# Editing an antibody Fv against a Streptomyces DNA-binding protein

The starting design is an antibody Fv that sits with its CDR-H3 loop along a strand of the target, a DNA-binding protein from Streptomyces (possibly just one domain of it). All structures and effects on binding described here are predicted by computer; none was measured in the laboratory.

Target: MSARLLSIPAVAAALDVNRRTVYRFIAAGELPVVDLRTGVGRSRVRVPAAGLEEFITGRSVTVSRPRC

Starting design: VH: QVQLVQSGAEVKKPGSSVKVSCKASGGSIRRLIISWVRQAPGQGLEWMGWIFRLLGAENYAQKFQGRVIITADESSNTAYMELNSLKSEDTAVYYCAKGEVEVLRRNTYRLYQPLTIWGQGTMVTVSS VL: DIVLTQTPLSLPVSLGDQASISCRSSQSLLDSNGNYGLHWYLQKPGQSPKLLIYKVSNRASGVPDRFSGSGSGTDFTLKISRVEAEDLGVYFCSQLSLNLLVTFGAGTKLELK

Here is the predicted structure of the unmutated complex.
Amino acid sequence: MSARLLSIPAVAAALDVNRRTVYRFIAAGELPVVDLRTGVGRSRVRVPAAGLEEFITGRSVTVSRPRC
Amino acid sequence: QVQLVQSGAEVKKPGSSVKVSCKASGGSIRRLIISWVRQAPGQGLEWMGWIFRLLGAENYAQKFQGRVIITADESSNTAYMELNSLKSEDTAVYYCAKGEVEVLRRNTYRLYQPLTIWGQGTMVTVSS
Amino acid sequence: DIVLTQTPLSLPVSLGDQASISCRSSQSLLDSNGNYGLHWYLQKPGQSPKLLIYKVSNRASGVPDRFSGSGSGTDFTLKISRVEAEDLGVYFCSQLSLNLLVTFGAGTKLELK
């Protein structure tokens, strides 16, 4: 499968954060999602794997300071 | 209004591959959801997969997983469907079709399929 | 995967008749907004399919009001109040699953007796 739609638990695991943090990224528009809203109750969303990769890359910080 | 124009008919031998093109006009392929649907002679419609280039997302029907590759090229505004390891049962008309996207808020999209715009179809014949 | 079962597979009619076509899904198609992603297409002989009805009951642009859609849960119906010659062809229902997979019913051929 060349591209995937990831569940919120899978994204939380990949980022090593809790689900609430993932939902905050989504609410802020920082993490792209597809809304699957097809059942009764709460919204179900999926994160494209490419979108997660871009999110990680855009938040990566390279520290170029000497180590003690 | 978006229009989809497909490449011409093809005759292929078993074991080969075919790549059908679907050129969009009236909108950017990047922002369209393009589905591929085929129809064997006298048969019903069979969905193969979709691509949404904006999100780098794609999905395939289980039957075609591993044999079909759907791509989109923004510079030519064209989507492609490549089907590998062709068999006689792959003889069909292949359609591209535009689905619908709703932007709910920044970076949140609802993909729902009515397939509102269809290409004219491409006949692919697989015979010895 | 969600299976859509259309009945009948063939529907012979006379012009001016009412026609009714059924589509039943293997599981509920209800979304959290109270909508169903159940759509109907007409494929006339020698043509590409064309969207007829979307989200159960909404007519696509240019579709005459003799076409109506209804249903809920797993059971959906397309009705044609007075069949005209231009209505002949094969009708397909379709849906989008939770995994963003599209499926079609097998089709119902509307044809003259």

Numbering is sequential along each chain, and binder residues are marked VH or VL. In CDR-H3, VH Asn107 and Tyr109 pair their backbone with the target strand from Val33 to Asp35, while VH Thr108 and Leu111 rest against target Val33 and Val34. VH Leu55, in CDR-H2, covers target Pro48. VL mainly meets the target loop from Leu36 to Val40.

Each variant is built from and compared with the parent sequence, the best design up to that point.

## VH Tyr109 to Trp

What does a larger aromatic ring do in CDR-H3? It is expected to reduce affinity, so the edit is dropped. VH Tyr109 makes backbone hydrogen bonds with target Val33 and Asp35, but the Trp variant cannot be placed reliably on the target. Trp has the same backbone groups, so those bonds alone do not explain the result; its bulk may be hard to accommodate.

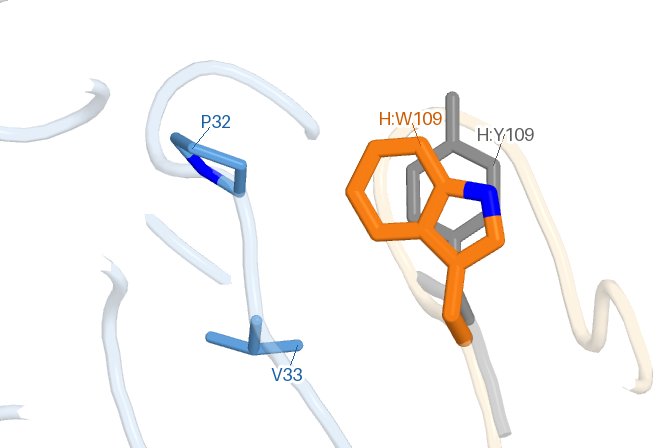
VH Tyr109 to Trp near target Pro32 and Val33, with the old side chain in gray, the new one in orange and target residues in blue. Only one of the repeated predictions is pictured each time, with dashes for its possible hydrogen bonds; the description keeps to bonds found in a majority of the models.

## VH Asn107 to Arg

How does a long, positive side chain fare at this CDR-H3 position? It is expected to leave affinity about the same, and Asn stays. Both residues pair with target Val33, touch Pro32 and hydrogen-bond to the Gly29 backbone. Arg loses the packing against target Gly29 but adds a hydrogen bond to the Glu30 backbone and a salt bridge with Glu54. The cost of immobilizing and desolvating Arg may offset these additions.

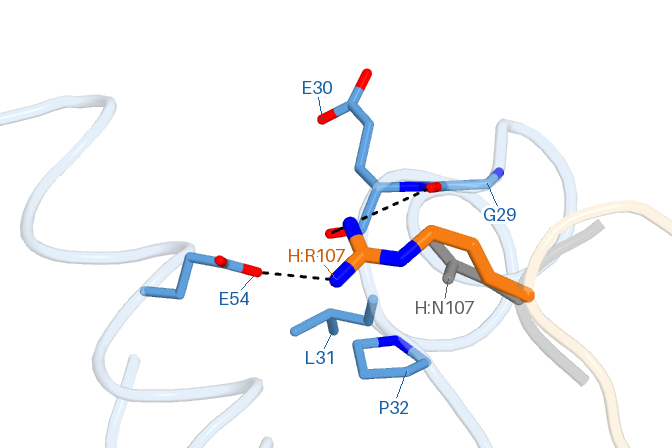
VH Asn107 to Arg beside target Gly29 to Pro32 and Glu54.

## VH Arg106 to Glu, Thr108 to Ser and Arg110 to Pro; VL Leu30 to Ile

What follows when CDR-H3 and CDR-L1 change together? The combination is expected to reduce affinity and is discarded. In the parent sequence, VH Arg106 hydrogen-bonds to the target Gly29 backbone, VH Thr108 touches target Val33, VH Arg110 lies near the similarly charged target Arg37, and VL Leu30 contacts target Val40. The variant yields no dependable complex. Pro could distort the paired backbone, and Glu cannot donate Arg's hydrogen bond, but no single edit can be blamed.

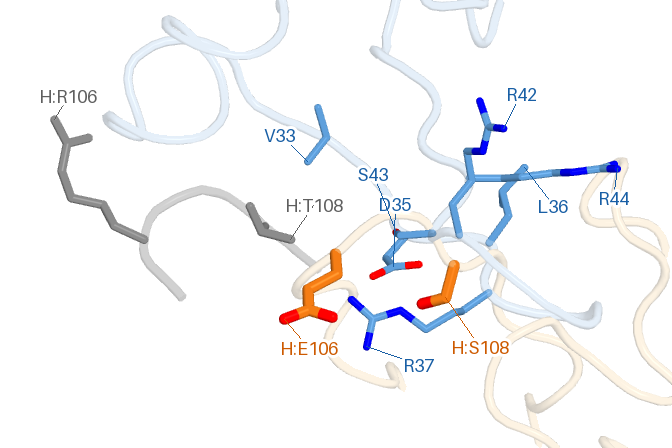
VH Arg106 to Glu and Thr108 to Ser, overlaid on the parent sequence's pose, with target Val33, Asp35 to Arg37 and Arg42 to Arg44.

## VL Asp31 to Tyr

Does trading an acid for a ring matter in CDR-L1? Little change in affinity is expected, and the parent sequence stands. VL Asp31 lies against target Arg37, whereas Tyr covers both Leu36 and Arg37. The VL Ser28 and Leu30 backbones also gain hydrogen bonds to target Arg37 and Thr38, respectively. The extra contact may merely compensate for losing a negative charge beside an arginine.

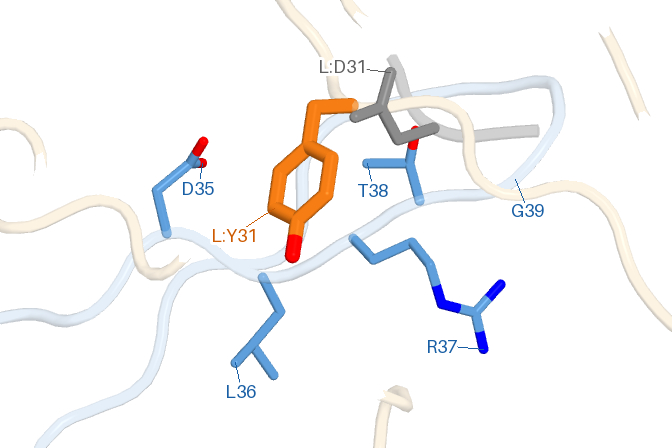
VL Asp31 to Tyr alongside target Asp35 to Gly39.

## VH Leu111 to Thr; VL Ser32 to Glu

What about a polar residue in CDR-H3 together with an acid in CDR-L1? This pair is expected to reduce affinity and is not kept. VH Leu111 rests on target Val34, while VL Ser32 only grazes target Arg37, Thr38, Gly39 and Arg42. The variant's position on the target is uncertain. Thr offers less nonpolar surface for the valine, and Glu might crowd the loop despite its suitable charge; either could be responsible.

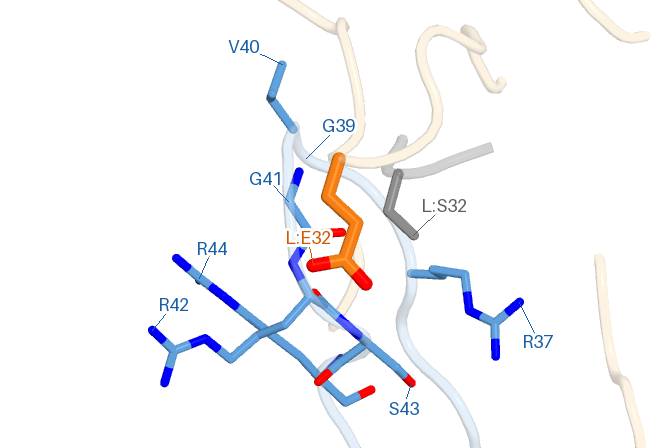
VL Ser32 to Glu, overlaid on the parent sequence's pose, near target Arg37 and Gly39 to Arg44.

## VH Glu58 to Ala and Thr108 to Ile; VL Leu98 to Ser and Val102 to Ile

How do edits spread over CDR-H2, CDR-H3 and CDR-L3 add up? Affinity is expected to hold roughly steady, and none is adopted here. VH Ile108 touches target Val33 as Thr did, and VL Ser98 touches target Thr38 as Leu did. VH position 58 only brushes the target's N-terminus with either residue, and VL position 102 makes no lasting contact. The largely preserved contacts fit the outcome.

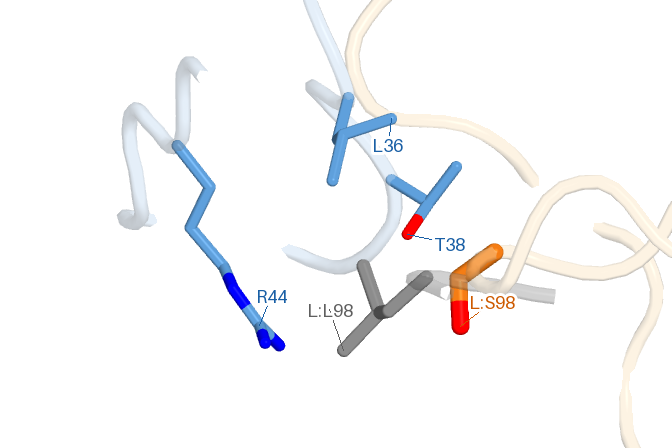
VL Leu98 to Ser with target Leu36, Thr38 and Arg44.

## VH Ala57 to Leu

What does a longer nonpolar side chain do in CDR-H2? This edit is expected to enhance affinity, and the variant becomes the parent sequence. Ala scarcely reaches target Leu5 and Pro48, whereas Leu packs against both. VH Asn107 also picks up contact with target Leu31. As the only edit, Leu earns the credit, probably by burying a hydrophobic patch that Ala left open.

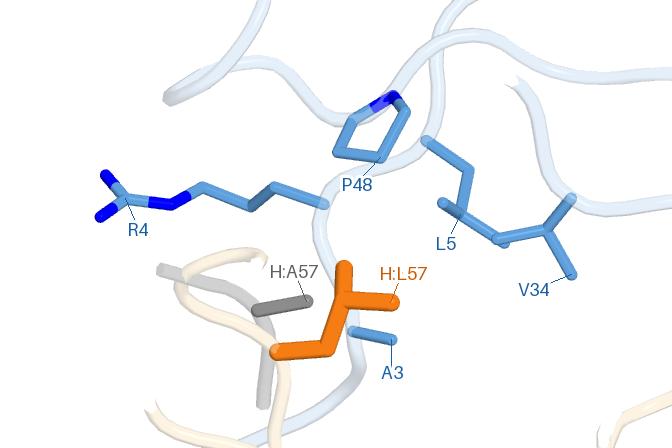
VH Ala57 to Leu among target Ala3, Arg4, Leu5, Val34 and Pro48.

## VH Leu55 to Gln

How does an amide fare at this neighboring CDR-H2 position? It is expected to reduce affinity sharply, so Leu remains. VH Leu55 lies against target Pro48, and with Gln no convincing bound arrangement emerges. Gln is similar in size, which suggests that its polarity is a poor match for the proline ring.

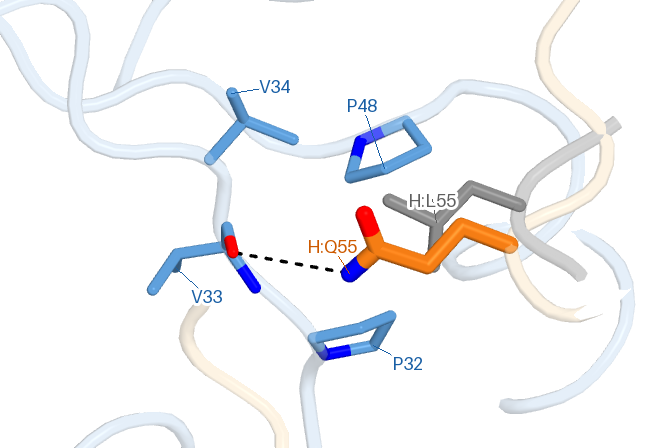
VH Leu55 to Gln near target Pro32, Val33, Val34 and Pro48.

## VH Leu55 to Ala

And a small nonpolar residue in the same place? This too is expected to reduce affinity greatly and is set aside. Again the complex cannot be modelled with confidence. Ala is probably too short to cover target Pro48 as Leu does. Together with Gln, it suggests that the position needs both reach and nonpolar character.

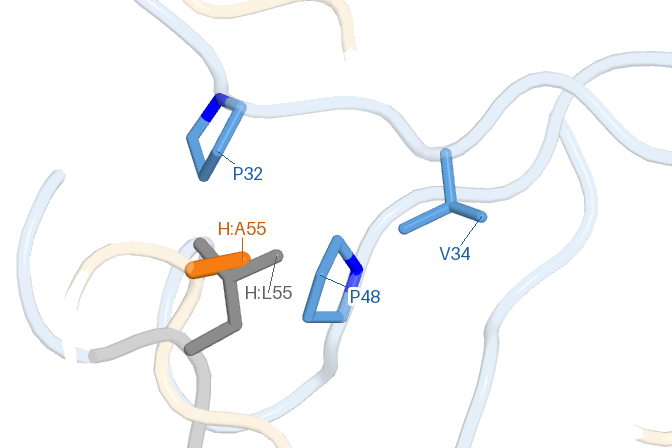
VH Leu55 to Ala near target Pro32, Val34 and Pro48.

## VL Leu100 to Met

Does a more flexible side chain make a difference in CDR-L3? Affinity is expected to be essentially unchanged, and Leu is retained. In the current parent sequence, VL Leu100 only skims target Leu5 and Leu36, and Met skims just Leu36. VL Leu30 loses its packing with target Val40, and VL Leu98 with target Arg37, apparently at little cost.

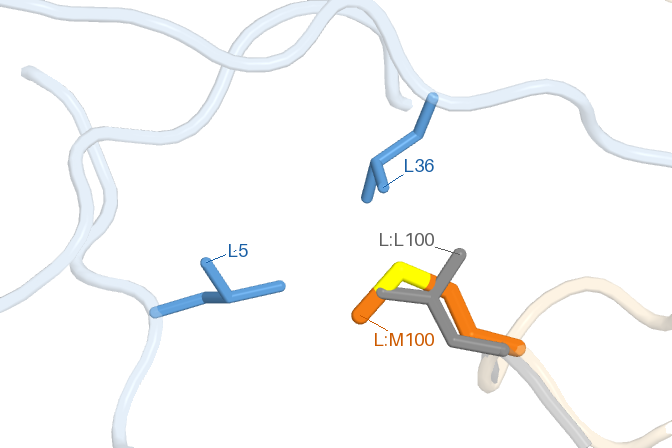
VL Leu100 to Met beside target Leu5 and Leu36.

## VL Asn33 to Asp and Leu98 to Ser

What happens with an acid in CDR-L1 and a smaller residue in CDR-L3? Together they are expected to enhance affinity, and both enter the parent sequence. VL Asn33 had no persistent contact, but Asp forms a salt bridge with target Arg37, and VL Asp31 gains one too. VL Ser98 touches target Thr38, whereas Leu lay against Leu36 and Arg37. VH Regions nearby shift as well: VH Arg110 now presses against target Arg37 despite their like charges. Charge pairing is a plausible source of the gain, although neither edit was tested alone.

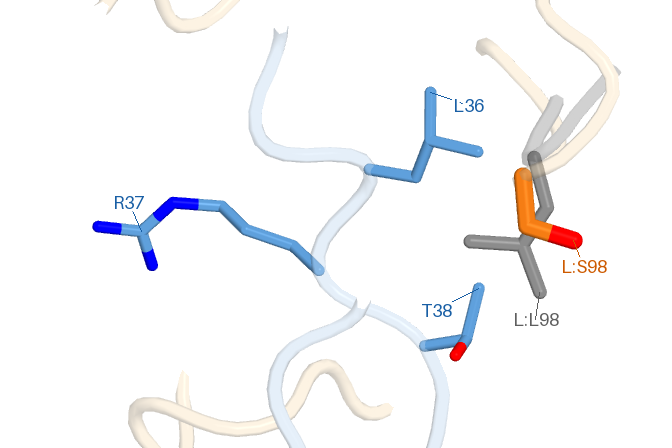
VL Leu98 to Ser next to target Leu36, Arg37 and Thr38.

## VL Leu30 to Ala and Leu100 to Pro

What comes of replacing a leucine in both CDR-L1 and CDR-L3? The variant is expected to reduce affinity, and both leucines stay. VL Leu30 made only glancing contact with target Gly39 and Val40, and Ala gains a backbone hydrogen bond with Gly39. VL Leu100, which in this parent sequence packs against target Leu36, loses that contact as Pro. The lost packing or a reshaped CDR-L3 may outweigh the new bond.

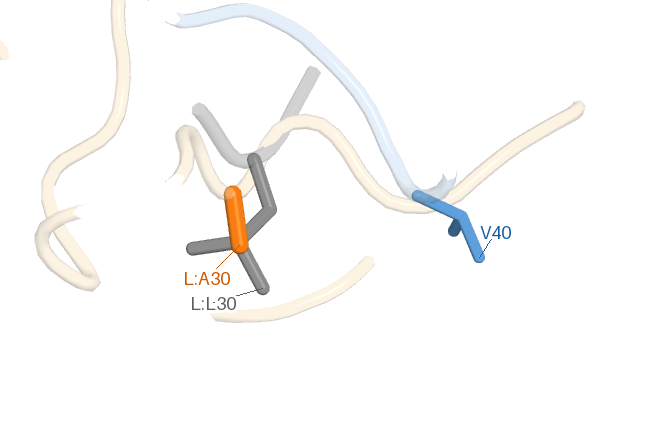
VL Leu30 to Ala near target Val40.

## VH Phe52 to Tyr, Glu58 to Asp, Leu104 to Pro and Asn107 to Met

How does the design respond to joint edits in CDR-H2 and CDR-H3? They are expected to enhance affinity, and all pass into the parent sequence. VH Met107 gives up Asn's hydrogen bond to target Gly29, but keeps the backbone pairing with Val33 and lies along Gly29 to Pro32, now including Glu30. VH Pro104 loses Leu's contact with target Asp35, which VH Arg110 now touches. VH position 52 stays clear of the target, and VH Asp58 brushes target Arg4 where Glu brushed Ser2. Broader packing by Met or a stiffer loop from Pro could help, but their effects cannot be separated.

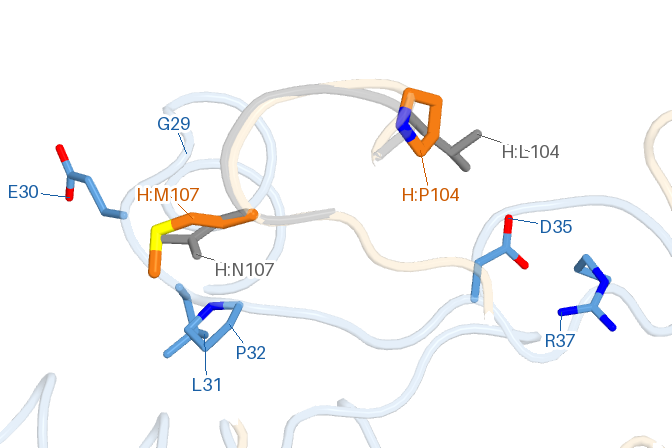
VH Asn107 to Met and Leu104 to Pro with target Gly29 to Pro32, Asp35 and Arg37.

## VH Asn59 to Ala and Leu111 to Trp; VL Asp33 to Phe and Leu96 to Phe

What is the effect of several aromatic rings and an alanine? The set is expected to reduce affinity severely and is dropped. Beforehand, VH Leu111 rests on target Val34, VL Asp33 sits near the similarly charged target Asp35, and VH Asn59 and VL Leu96 have no regular target contact. Afterward, no trustworthy binding geometry appears. Trp may crowd the valine, though the other edits could also contribute.

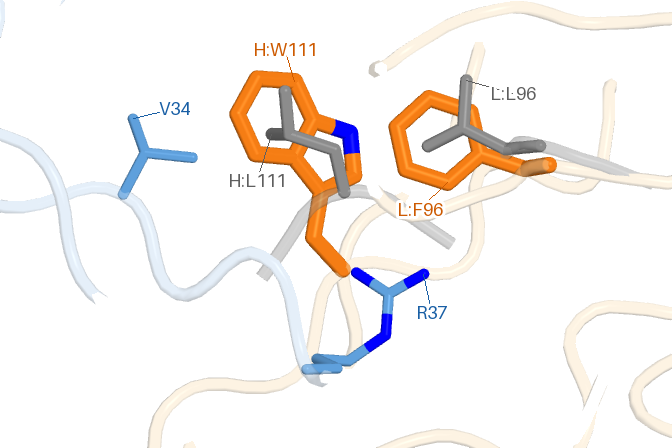
VH Leu111 to Trp and VL Leu96 to Phe, overlaid on the parent sequence's pose, with target Val34 and Arg37.

## VH Arg30 to Gln and Tyr112 to Asp

What about removing a positive charge from CDR-H1 and adding a negative one to CDR-H3? No appreciable shift in affinity is expected, so the parent sequence is kept. VH position 30 has no stable target contact either way. VH Asp112 exchanges Tyr's packing against target Arg37 for a salt bridge, while VL Lys55 ends up near that same positive charge. These effects may cancel.

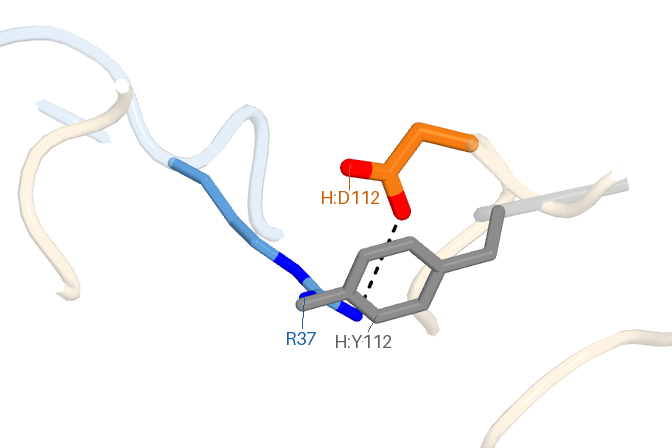
VH Tyr112 to Asp beside target Arg37.

## The final design

The best design overall carries VH Tyr52, Leu57, Asp58, Pro104 and Met107, with VL Asp33 and Ser98. It is expected to bind far more strongly than the starting design, although its modelled interface is only moderately confident.

Final design: VH: QVQLVQSGAEVKKPGSSVKVSCKASGGSIRRLIISWVRQAPGQGLEWMGWIYRLLGLDNYAQKFQGRVIITADESSNTAYMELNSLKSEDTAVYYCAKGEVEVPRRMTYRLYQPLTIWGQGTMVTVSS VL: DIVLTQTPLSLPVSLGDQASISCRSSQSLLDSDGNYGLHWYLQKPGQSPKLLIYKVSNRASGVPDRFSGSGSGTDFTLKISRVEAEDLGVYFCSQLSSNLLVTFGAGTKLELK

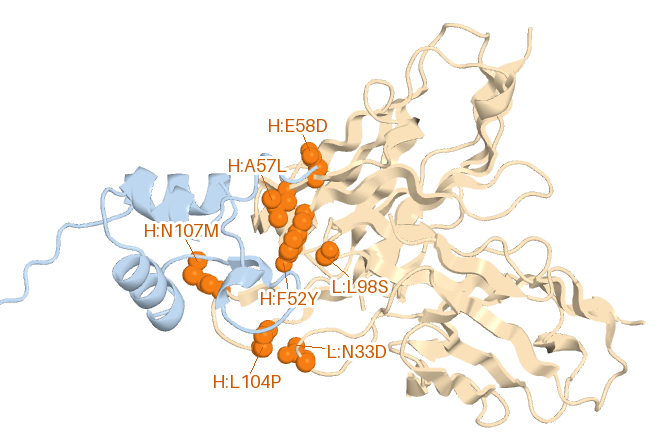
The whole final complex, with the target in pale blue, the binder in pale orange and side chains that differ from the start as orange spheres.

## What this target wants from a binder

The predictions favor sizeable nonpolar side chains over target Leu5 and Pro48. VH Leu55 and Leu57 supply them and have the clearest support from single edits.

They also favor preserving the CDR-H3 backbone pairing with target Val33 and Asp35. Around it, the preferred arrangement has VH Tyr109, VH Met107 along target Gly29 to Pro32, and VH Leu111 on target Val34. VH Arg110 completes it with a salt bridge to target Asp35.

Target Arg37 suits a mixture of negative charge and packing, provided by VL Asp31, VL Ser32 and VH Tyr112, while VL Leu100 covers target Leu36. VL Asp33 arrived with a predicted gain, but ends up near target Asp35 without its salt bridge, so its own value is uncertain.

The predictions argue against small or polar residues at VH position 55 and against Trp at VH position 109. More tentatively, since these edits came in groups, they disfavor replacing VH Leu111 with Thr or Trp and placing Pro at VH position 110 or VL position 100. Extra salt bridges at VH positions 107 and 112 brought no predicted gain, so a new contact needs to be weighed against whatever it replaces.